# Tuning a minibinder against ribosomal protein bL25

The target is large ribosomal subunit protein bL25 from Clostridium.

Target sequence: MECLNLKKRTVNSGHSAKKLRRQGLVPGILYGGNRQNFLFEIGEMDLNREILNNGEFGLVNINIDGHDEKALIKEVQKNPVTHEIIHIDLESVDNSKIVNAEVPIKYYNESLLKKNGAIVQKEKGTIMVKCSSENIPKYIEIDLKDRHSRAIRVNDVEFGETIDFLESPETILASITYTKRDESADD

Starting binder: GLRELLDPIRPFAARMRALGDGKAIEEYLGTFSSKQLIRFAREFANGDDEADIQIAVDSLEVLQAR

A model of the two together, with the target as the first chain:
Amino acid sequence: MECLNLKKRTVNSGHSAKKLRRQGLVPGILYGGNRQNFLFEIGEMDLNREILNNGEFGLVNINIDGHDEKALIKEVQKNPVTHEIIHIDLESVDNSKIVNAEVPIKYYNESLLKKNGAIVQKEKGTIMVKCSSENIPKYIEIDLKDRHSRAIRVNDVEFGETIDFLESPETILASITYTKRDESADD
Amino acid sequence: GLRELLDPIRPFAARMRALGDGKAIEEYLGTFSSKQLIRFAREFANGDDEADIQIAVDSLEVLQAR
Repeated sequence: MECLNLKKRTVNSGHSAKKLRRQGLVPGILYGGNRQNFLFEIGEMDLNREILNNGEFGLVNINIDGHDEKALIKEVQKNPVTHEIIHIDLESVDNSKIVNAEVPIKYYNESLLKKNGAIVQKEKGTIMVKCSSENIPKYIEIDLKDRHSRAIRVNDVEFGETIDFLESPETILASITYTKRDESADD
Repeated sequence: GLRELLDPIRPFAARMRALGDGKAIEEYLGTFSSKQLIRFAREFANGDDEADIQIAVDSLEVLQAR
């Protein structure tokens, strides 16, 4: 079982964030739990592997002083040139904590629209939701098959009743532009 | 903007530490929202010196007290 091992980072450690990163460590913060909030450092290779395998959003398993817990990834900060992770924010959660989570959107059948002369512009990659930490979906899935409108909005997404979308219903997730004169749309 | 919020914190914290008044630092940080405190912790944890790291710690401690 893979866990991210957090090592508490103190003022007395004396290491700048740059020095930590040169040593293969990534600085972070942990907040929101029953335990004291703290700054931590974590192995860059372990973090990169976790992000590659499971993404930048959702729950991760963490270990603090030999104790396994769950945390919600709140933000992954990256160098805009190298794309290396430079900082991570984690929120401590329990099995029933109500959280605000950023959930990635996964679009299906985009290639079918492109064959019909459509260009899909994805305006948002994620949707903010409020739900129990146990019910955070890995993805919000949007099937583009049979879509005829020029915009896909939050209001167009159907998901279970245990999840509240925190976005405006009118927020545009994706725009669809037809370039081959296939303009028959449901009205 | 965020920089306008961040820029005054470092010199204020430095002055209050020199006076031995850590409570003043906590009170000042207490005037900010929880979202702002989280952002301060992130930004100062990326800092280059011990004073920045201490501001990040102070921000998380103020957040904890809420």

None of these binders has been made or tested; every structure and outcome is a computed prediction.

## Step 1: Ile38

Versus the starting design, our first incumbent, valine in place of Ile38 is predicted to bind about equally well. From the binder's third helix, either side chain rests against the target's Tyr31, so isoleucine's extra carbon seems dispensable. Ile38 stays.

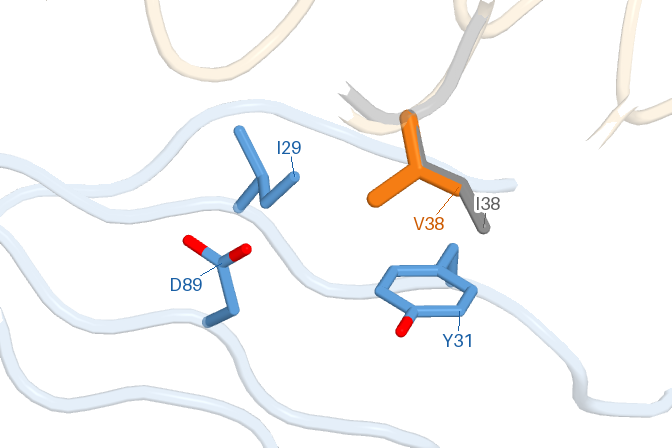
Valine (orange) in place of Ile38 (gray), with target residues Ile29, Tyr31 and Asp89 in blue. Here and below, any dashes link polar atoms that lie close in one sampled model; the text goes by what most predictions agree on, which may be fewer bonds.

## Step 2: Ala56

With valine in place of Ala56, predicted affinity sinks far below the incumbent's. This alanine, on helix 4, sits against the target's Leu39, whereas the variant has no reliable binding pose. A branched side chain probably lacks room here.

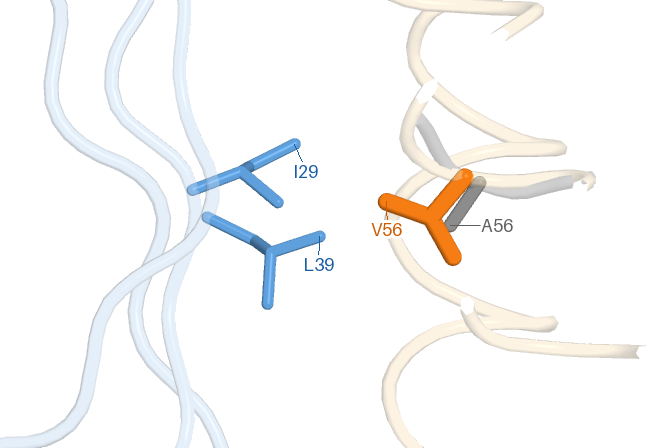
Valine in place of Ala56, with target Ile29 and Leu39.

## Step 3: Ala56

With leucine in place of Ala56, modelled engagement of the target wanes sharply. Again, a snug contact with target Leu39 gives way to an uncertain pose. Both replacements are hydrophobic, which points to size as the problem, and alanine remains.

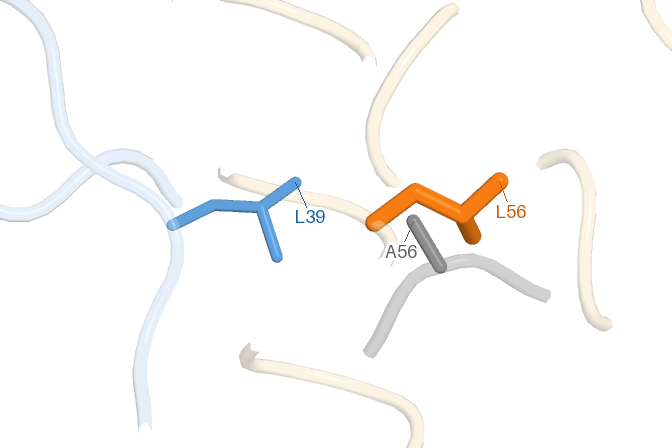
Leucine in place of Ala56, overlaid on the earlier pose beside target Leu39.

## Step 4: Asn46

Versus the incumbent, glutamine in place of Asn46 is predicted to bind better. The asparagine, on helix 3, hydrogen-bonds to the target's Arg21 and Gln77 and leans on its His87. Glutamine keeps the Gln77 and His87 contacts but drops the Arg21 bond in this model, while binder Gln64 loses touch with target Gln36.

The longer side chain may position its amide more comfortably, though the contacts do not explain the gain. This variant becomes the incumbent.

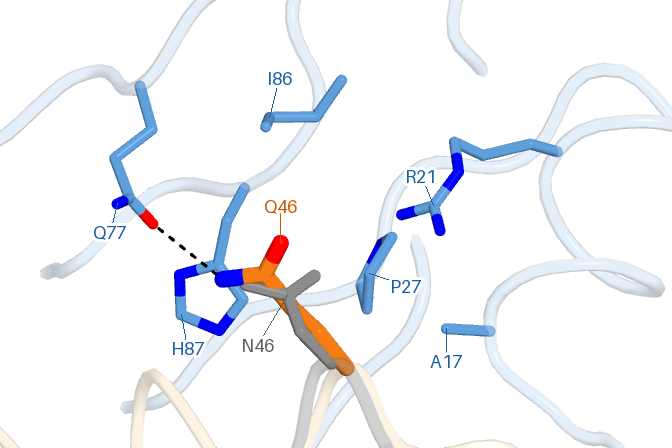
Glutamine in place of Asn46, with target Arg21, Gln77 and His87.

## Step 5: Glu50

With aspartate in place of Glu50, predicted affinity stays roughly level. Both acids touch the target's Val11 from helix 4, so the shorter reach appears to cost little. The incumbent stands.

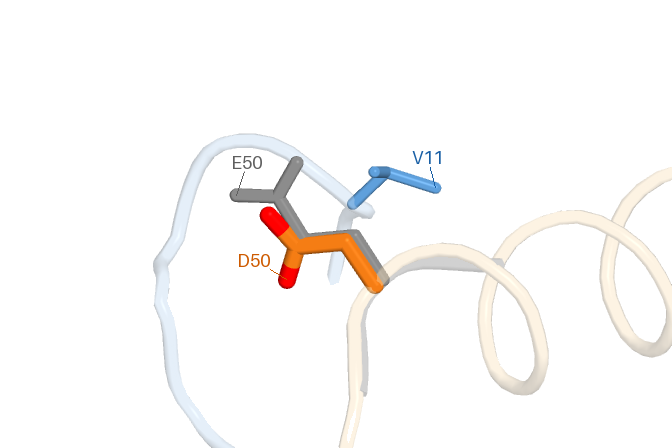
Aspartate in place of Glu50, with target Val11.

## Step 6: Ile55

With threonine in place of Ile55, computed engagement falls steeply. The isoleucine has no lasting contact with the target, yet the variant cannot be placed reliably. One possibility is that Ile55 supports helix 4 within the binder's own fold, a job that a smaller, polar residue does poorly. Ile55 is retained.

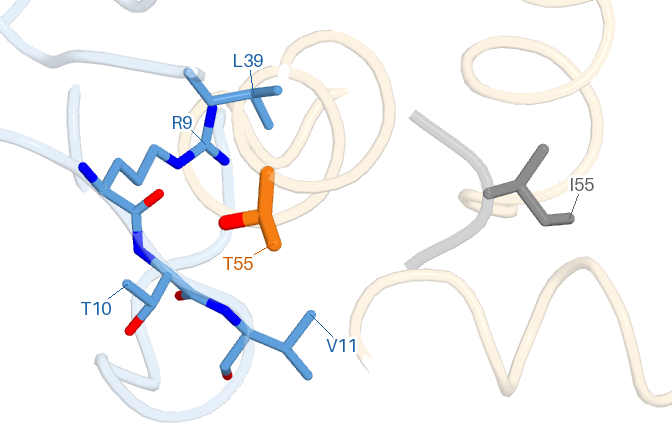
Threonine in place of Ile55, overlaid on the earlier pose with target Arg9, Val11 and Leu39.

## Step 7: Glu43, Ala45 and Asp48

A variant with arginine in place of Glu43, valine in place of Ala45 and tyrosine in place of Asp48 is predicted to bind far worse than the incumbent. Binder Glu43 only grazes target Gln77, and the loop's Asp48 brushes target Ser16 through Lys18. Ala45, on helix 3, is more involved, touching target Leu39 and hydrogen-bonding through its backbone to target Arg9. The variant has no dependable pose and is dropped, with no single mutation to blame.

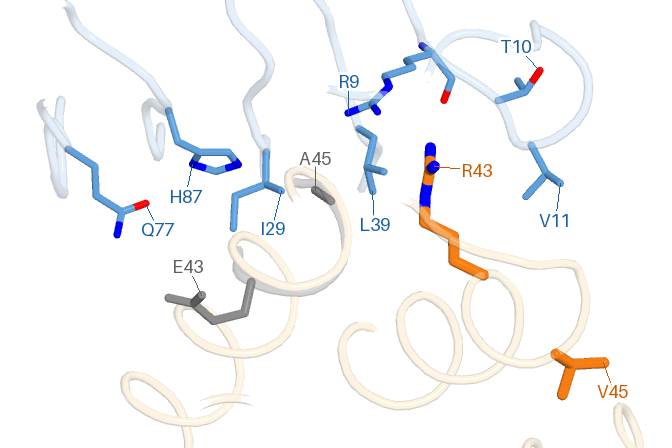
Valine in place of Ala45 and arginine in place of Glu43, overlaid on the earlier pose with target Arg9, Leu39 and Gln77.

## Step 8: Ala13, Glu50 and Ala65

With valine in place of Ala13, aspartate in place of Glu50 and glutamine in place of Ala65, predicted affinity rises above the incumbent's. Positions 13 (helix 1) and 65 (helix 4) make no stable target contact before or after, and position 50 still meets target Val11. Binder Gln64 regains target Gln36, while binder Gly47 loses its backbone hydrogen bond to target Ala17.

These shifts offer no clear explanation. Aspartate alone is neutral in step 5, so the gain may come from the other mutations or the combination. All three join Gln46 in the new incumbent.

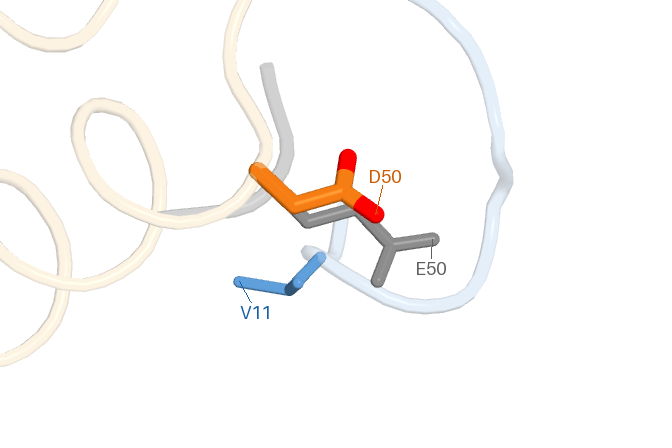
Aspartate in place of Glu50, beside target Val11.

## Step 9: Leu5, Pro8 and Gly47

With isoleucine in place of Leu5, glutamate in place of Pro8 and serine in place of Gly47, modelled engagement persists essentially unchanged. The helix 1 positions stay out of the interface. In the loop, serine restores the backbone bond to target Ala17, but binder Gln46 loses a hydrogen bond to target Arg21 that the current incumbent has. The changes may cancel, and none is kept.

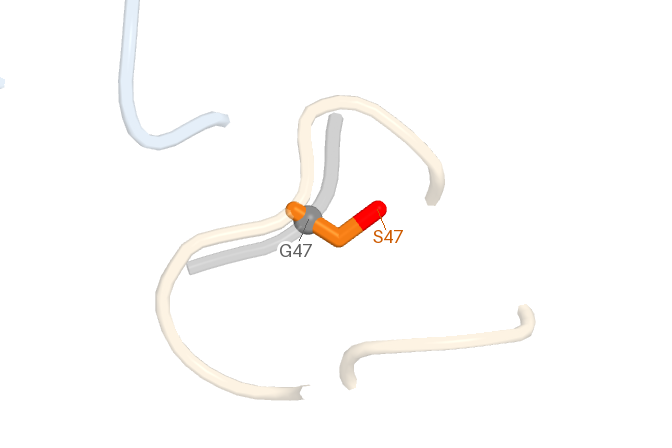
Serine in place of Gly47, with no target residue near enough to draw.

## Step 10: Glu27

Versus the incumbent, aspartate in place of Glu27 is expected to bind about equally well. This helix 2 position keeps its charge and has no persistent target contact either way. Glu27 stays.

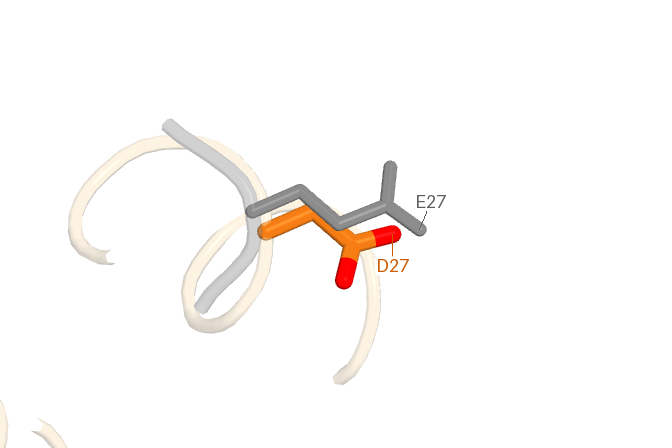
Aspartate in place of Glu27, with no target residue near enough to draw.

## Step 11: Arg42, Gln54 and Ala56

With phenylalanine in place of Arg42, tyrosine in place of Gln54 and leucine in place of Ala56, predicted affinity drops far below the incumbent's. From helix 3, Arg42 forms salt bridges with the target's Glu75 and Asp89, which phenylalanine cannot replace. Binder Gln54 and Ala56 touch target Val11 and Leu39, respectively. The variant finds no convincing pose and is discarded. Since the leucine is damaging alone, we learn little about either aromatic.

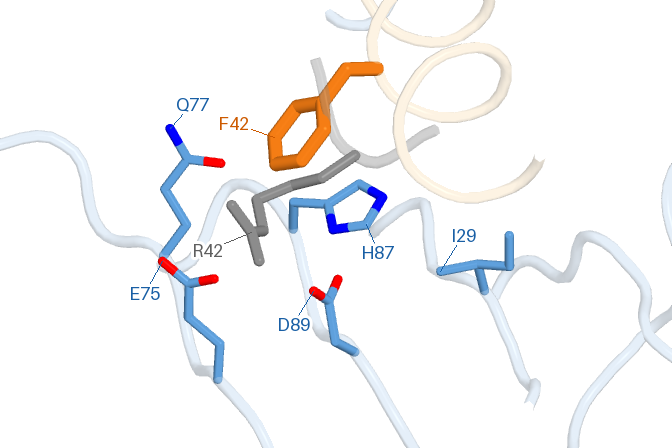
Phenylalanine in place of Arg42, with target Glu75, His87 and Asp89.

## Step 12: Gln46, Ile53 and Gln64

With serine in place of Gln46, tyrosine in place of Ile53 and serine in place of Gln64, computed engagement weakens greatly. Ser46 bonds to target Arg21 but misses Gln77 and His87. On helix 4, Tyr53 meets target Arg9 and Leu39 instead of Val11, which binder Asp50 and Gln54 also release. Ser64 gives up glutamine's hydrogen bonds to target Arg35 and Asn37.

New bonds to target His15, Ser16 and Ala17 do not compensate. The serines may be too short, though their effect cannot be separated from the tyrosine's. The incumbent holds.

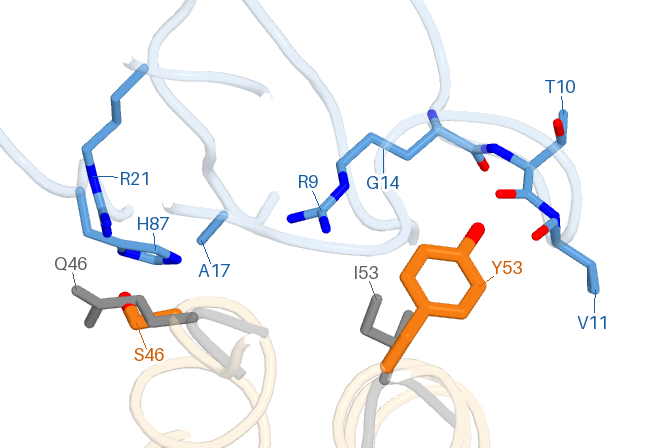
Tyrosine in place of Ile53 and serine in place of Gln46, with target Arg9, Val11, Arg21 and His87.

## Step 13: Gly47, Ile53 and Val57

A variant with serine in place of Gly47, glutamate in place of Ile53 and glutamine in place of Val57 is predicted to bind worse than the incumbent. Ser47 only skims target Ala17. Glu53 trades target Val11 for a salt bridge with Arg9, and Gln57 shifts from target Leu39 to Val11. Binder Asp48 gains a bond to target Ser16, while binder Asp50 leaves Val11. The added polar contacts may not repay the lost hydrophobic ones, and nothing is carried forward.

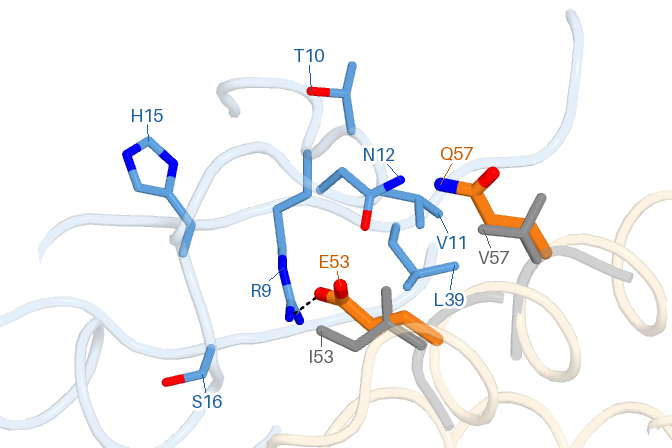
Glutamate in place of Ile53 and glutamine in place of Val57, with target Arg9, Val11 and Leu39.

## Step 14: Ala45

With valine in place of Ala45, predicted affinity sinks far below the incumbent's. Valine keeps alanine's contacts with target Arg9 and Leu39 and adds His87, while binder Val57 reaches target Val11. However, binder Ala56 and Leu60 both lose target Leu39. The extra bulk plausibly wedges helix 4 away from that hydrophobic patch, so alanine stays.

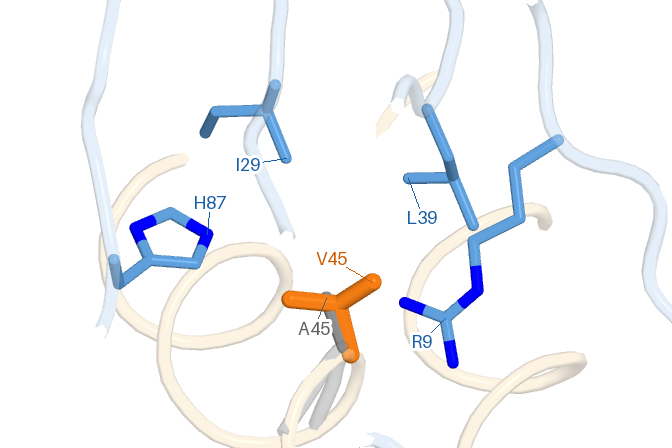
Valine in place of Ala45, with target Arg9, Ile29, Leu39 and His87.

## Step 15: Gln46, Asp50 and Val57

With asparagine in place of Gln46, glutamate in place of Asp50 and threonine in place of Val57, modelled engagement wanes. Positions 46 and 50 keep their partners, and binder Gly47 and Ile53 regain target Ala17 and Arg9, respectively. The polar Thr57, however, hardly meets target Leu39. Both that looser contact and the reversal of step 4 could contribute. The incumbent remains.

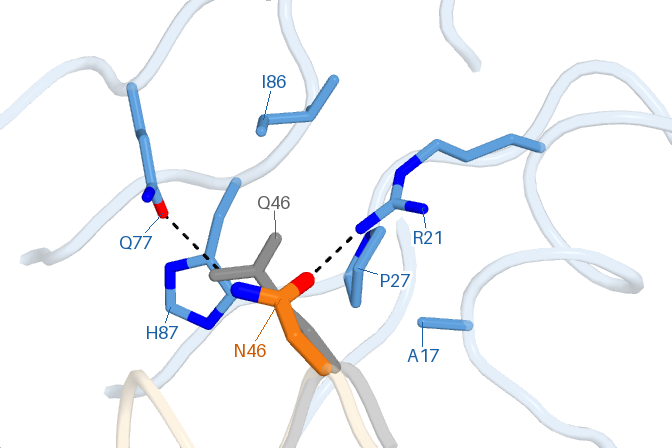
Asparagine in place of Gln46, with target Arg21, Gln77 and His87.

## Step 16: Arg42

Versus the incumbent, glutamine in place of Arg42 is predicted to bind far worse. Glutamine hydrogen-bonds to target Glu75, Gln77 and Asp89 but, being neutral, forms no salt bridges. Binder Arg39 pairs with Glu75 instead, and binder Gln46 loses target Arg21. The acidic patch appears to need a positive charge from position 42 itself, and arginine is kept.

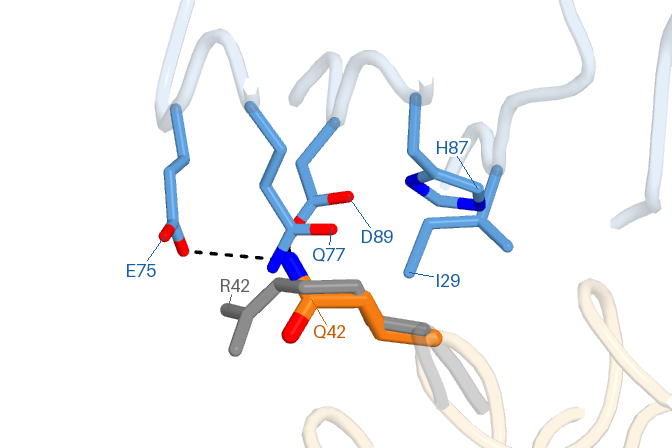
Glutamine in place of Arg42, with target Glu75, Gln77 and Asp89.

## Step 17: Ala45, Asp48 and Ile53

With methionine in place of Ala45, asparagine in place of Asp48 and glutamine in place of Ile53, predicted affinity falls far below the incumbent's. The original residues contact the target's Arg9, Leu39, Lys18 and Val11; the variant has no trustworthy pose and is set aside. Crowding at position 45 would fit step 14, but the other mutations may matter too.

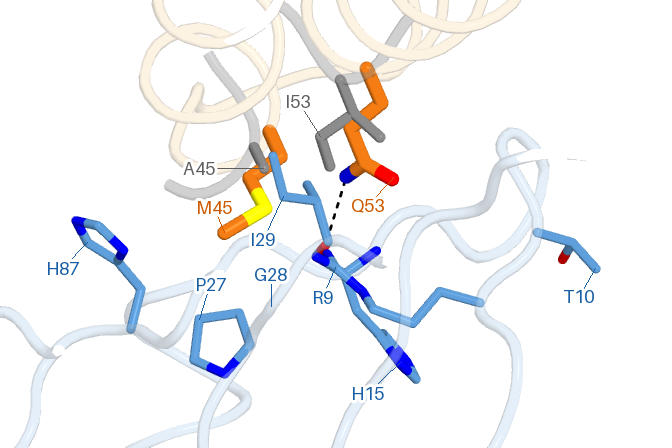
Methionine in place of Ala45 and glutamine in place of Ile53, with target Arg9, Ile29 and His87.

## Step 18: Arg42, Asp48 and Asp50

With tyrosine in place of Arg42, asparagine in place of Asp48 and phenylalanine in place of Asp50, computed engagement declines sharply. The mutations remove the charge facing target Glu75 and Asp89 and alter the residues touching target Lys18 and Val11. No reliable pose emerges. Losing arginine is a likely contributor, given step 16, and the incumbent stays.

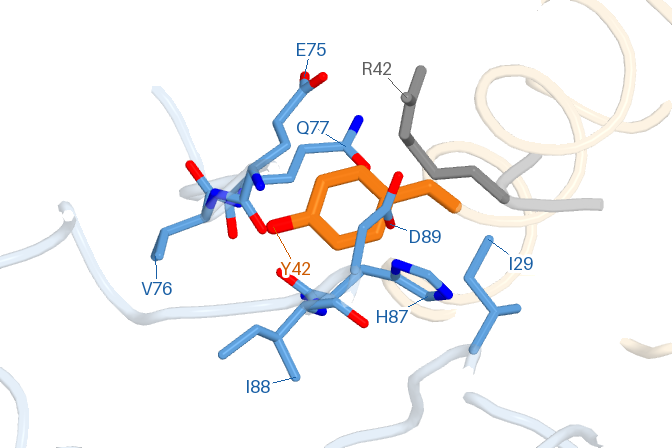
Tyrosine in place of Arg42, overlaid on the earlier pose with target Glu75, His87 and Asp89.

## What bL25 wants from a binder

The best design comes from step 8 and is predicted to bind far better than the start. It carries Val13, Gln46, Asp50 and Gln65.

Final binder: GLRELLDPIRPFVARMRALGDGKAIEEYLGTFSSKQLIRFAREFAQGDDDADIQIAVDSLEVLQQR

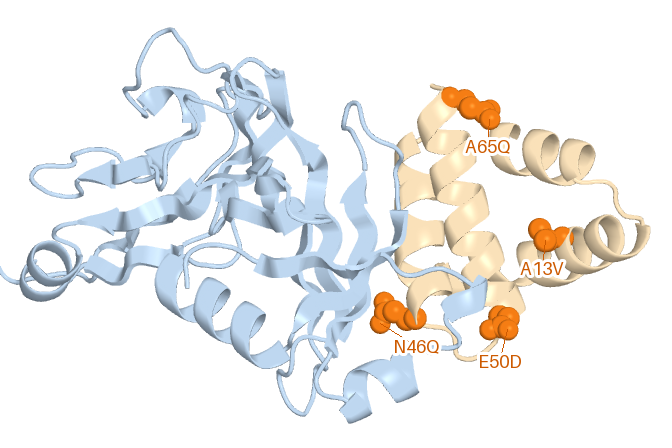
The final complex, with the target pale blue, the binder pale orange and the mutated side chains as orange spheres.

On binder helix 3, the predictions favor arginine at 42, facing target Glu75 and Asp89, and glutamine at 46, reaching target Arg21, Gln77 and His87. Either isoleucine or valine at 38 suits target Tyr31.

On helix 4, they favor a hydrophobic face, with Ile53 against target Val11 and Val57 against target Leu39, plus Gln64 for hydrogen bonds around target Asn37. These preferences are less certain because they rest on combined mutations. Binder Ala41, Leu60 and Leu63 also cover hydrophobic target surface, but are never varied.

Above all, the predictions favor keeping alanine at 45 and 56, where every larger residue tried fares much worse. They also argue against neutralizing Arg42, or giving up Ile55 for a small polar residue just because it lies outside the interface.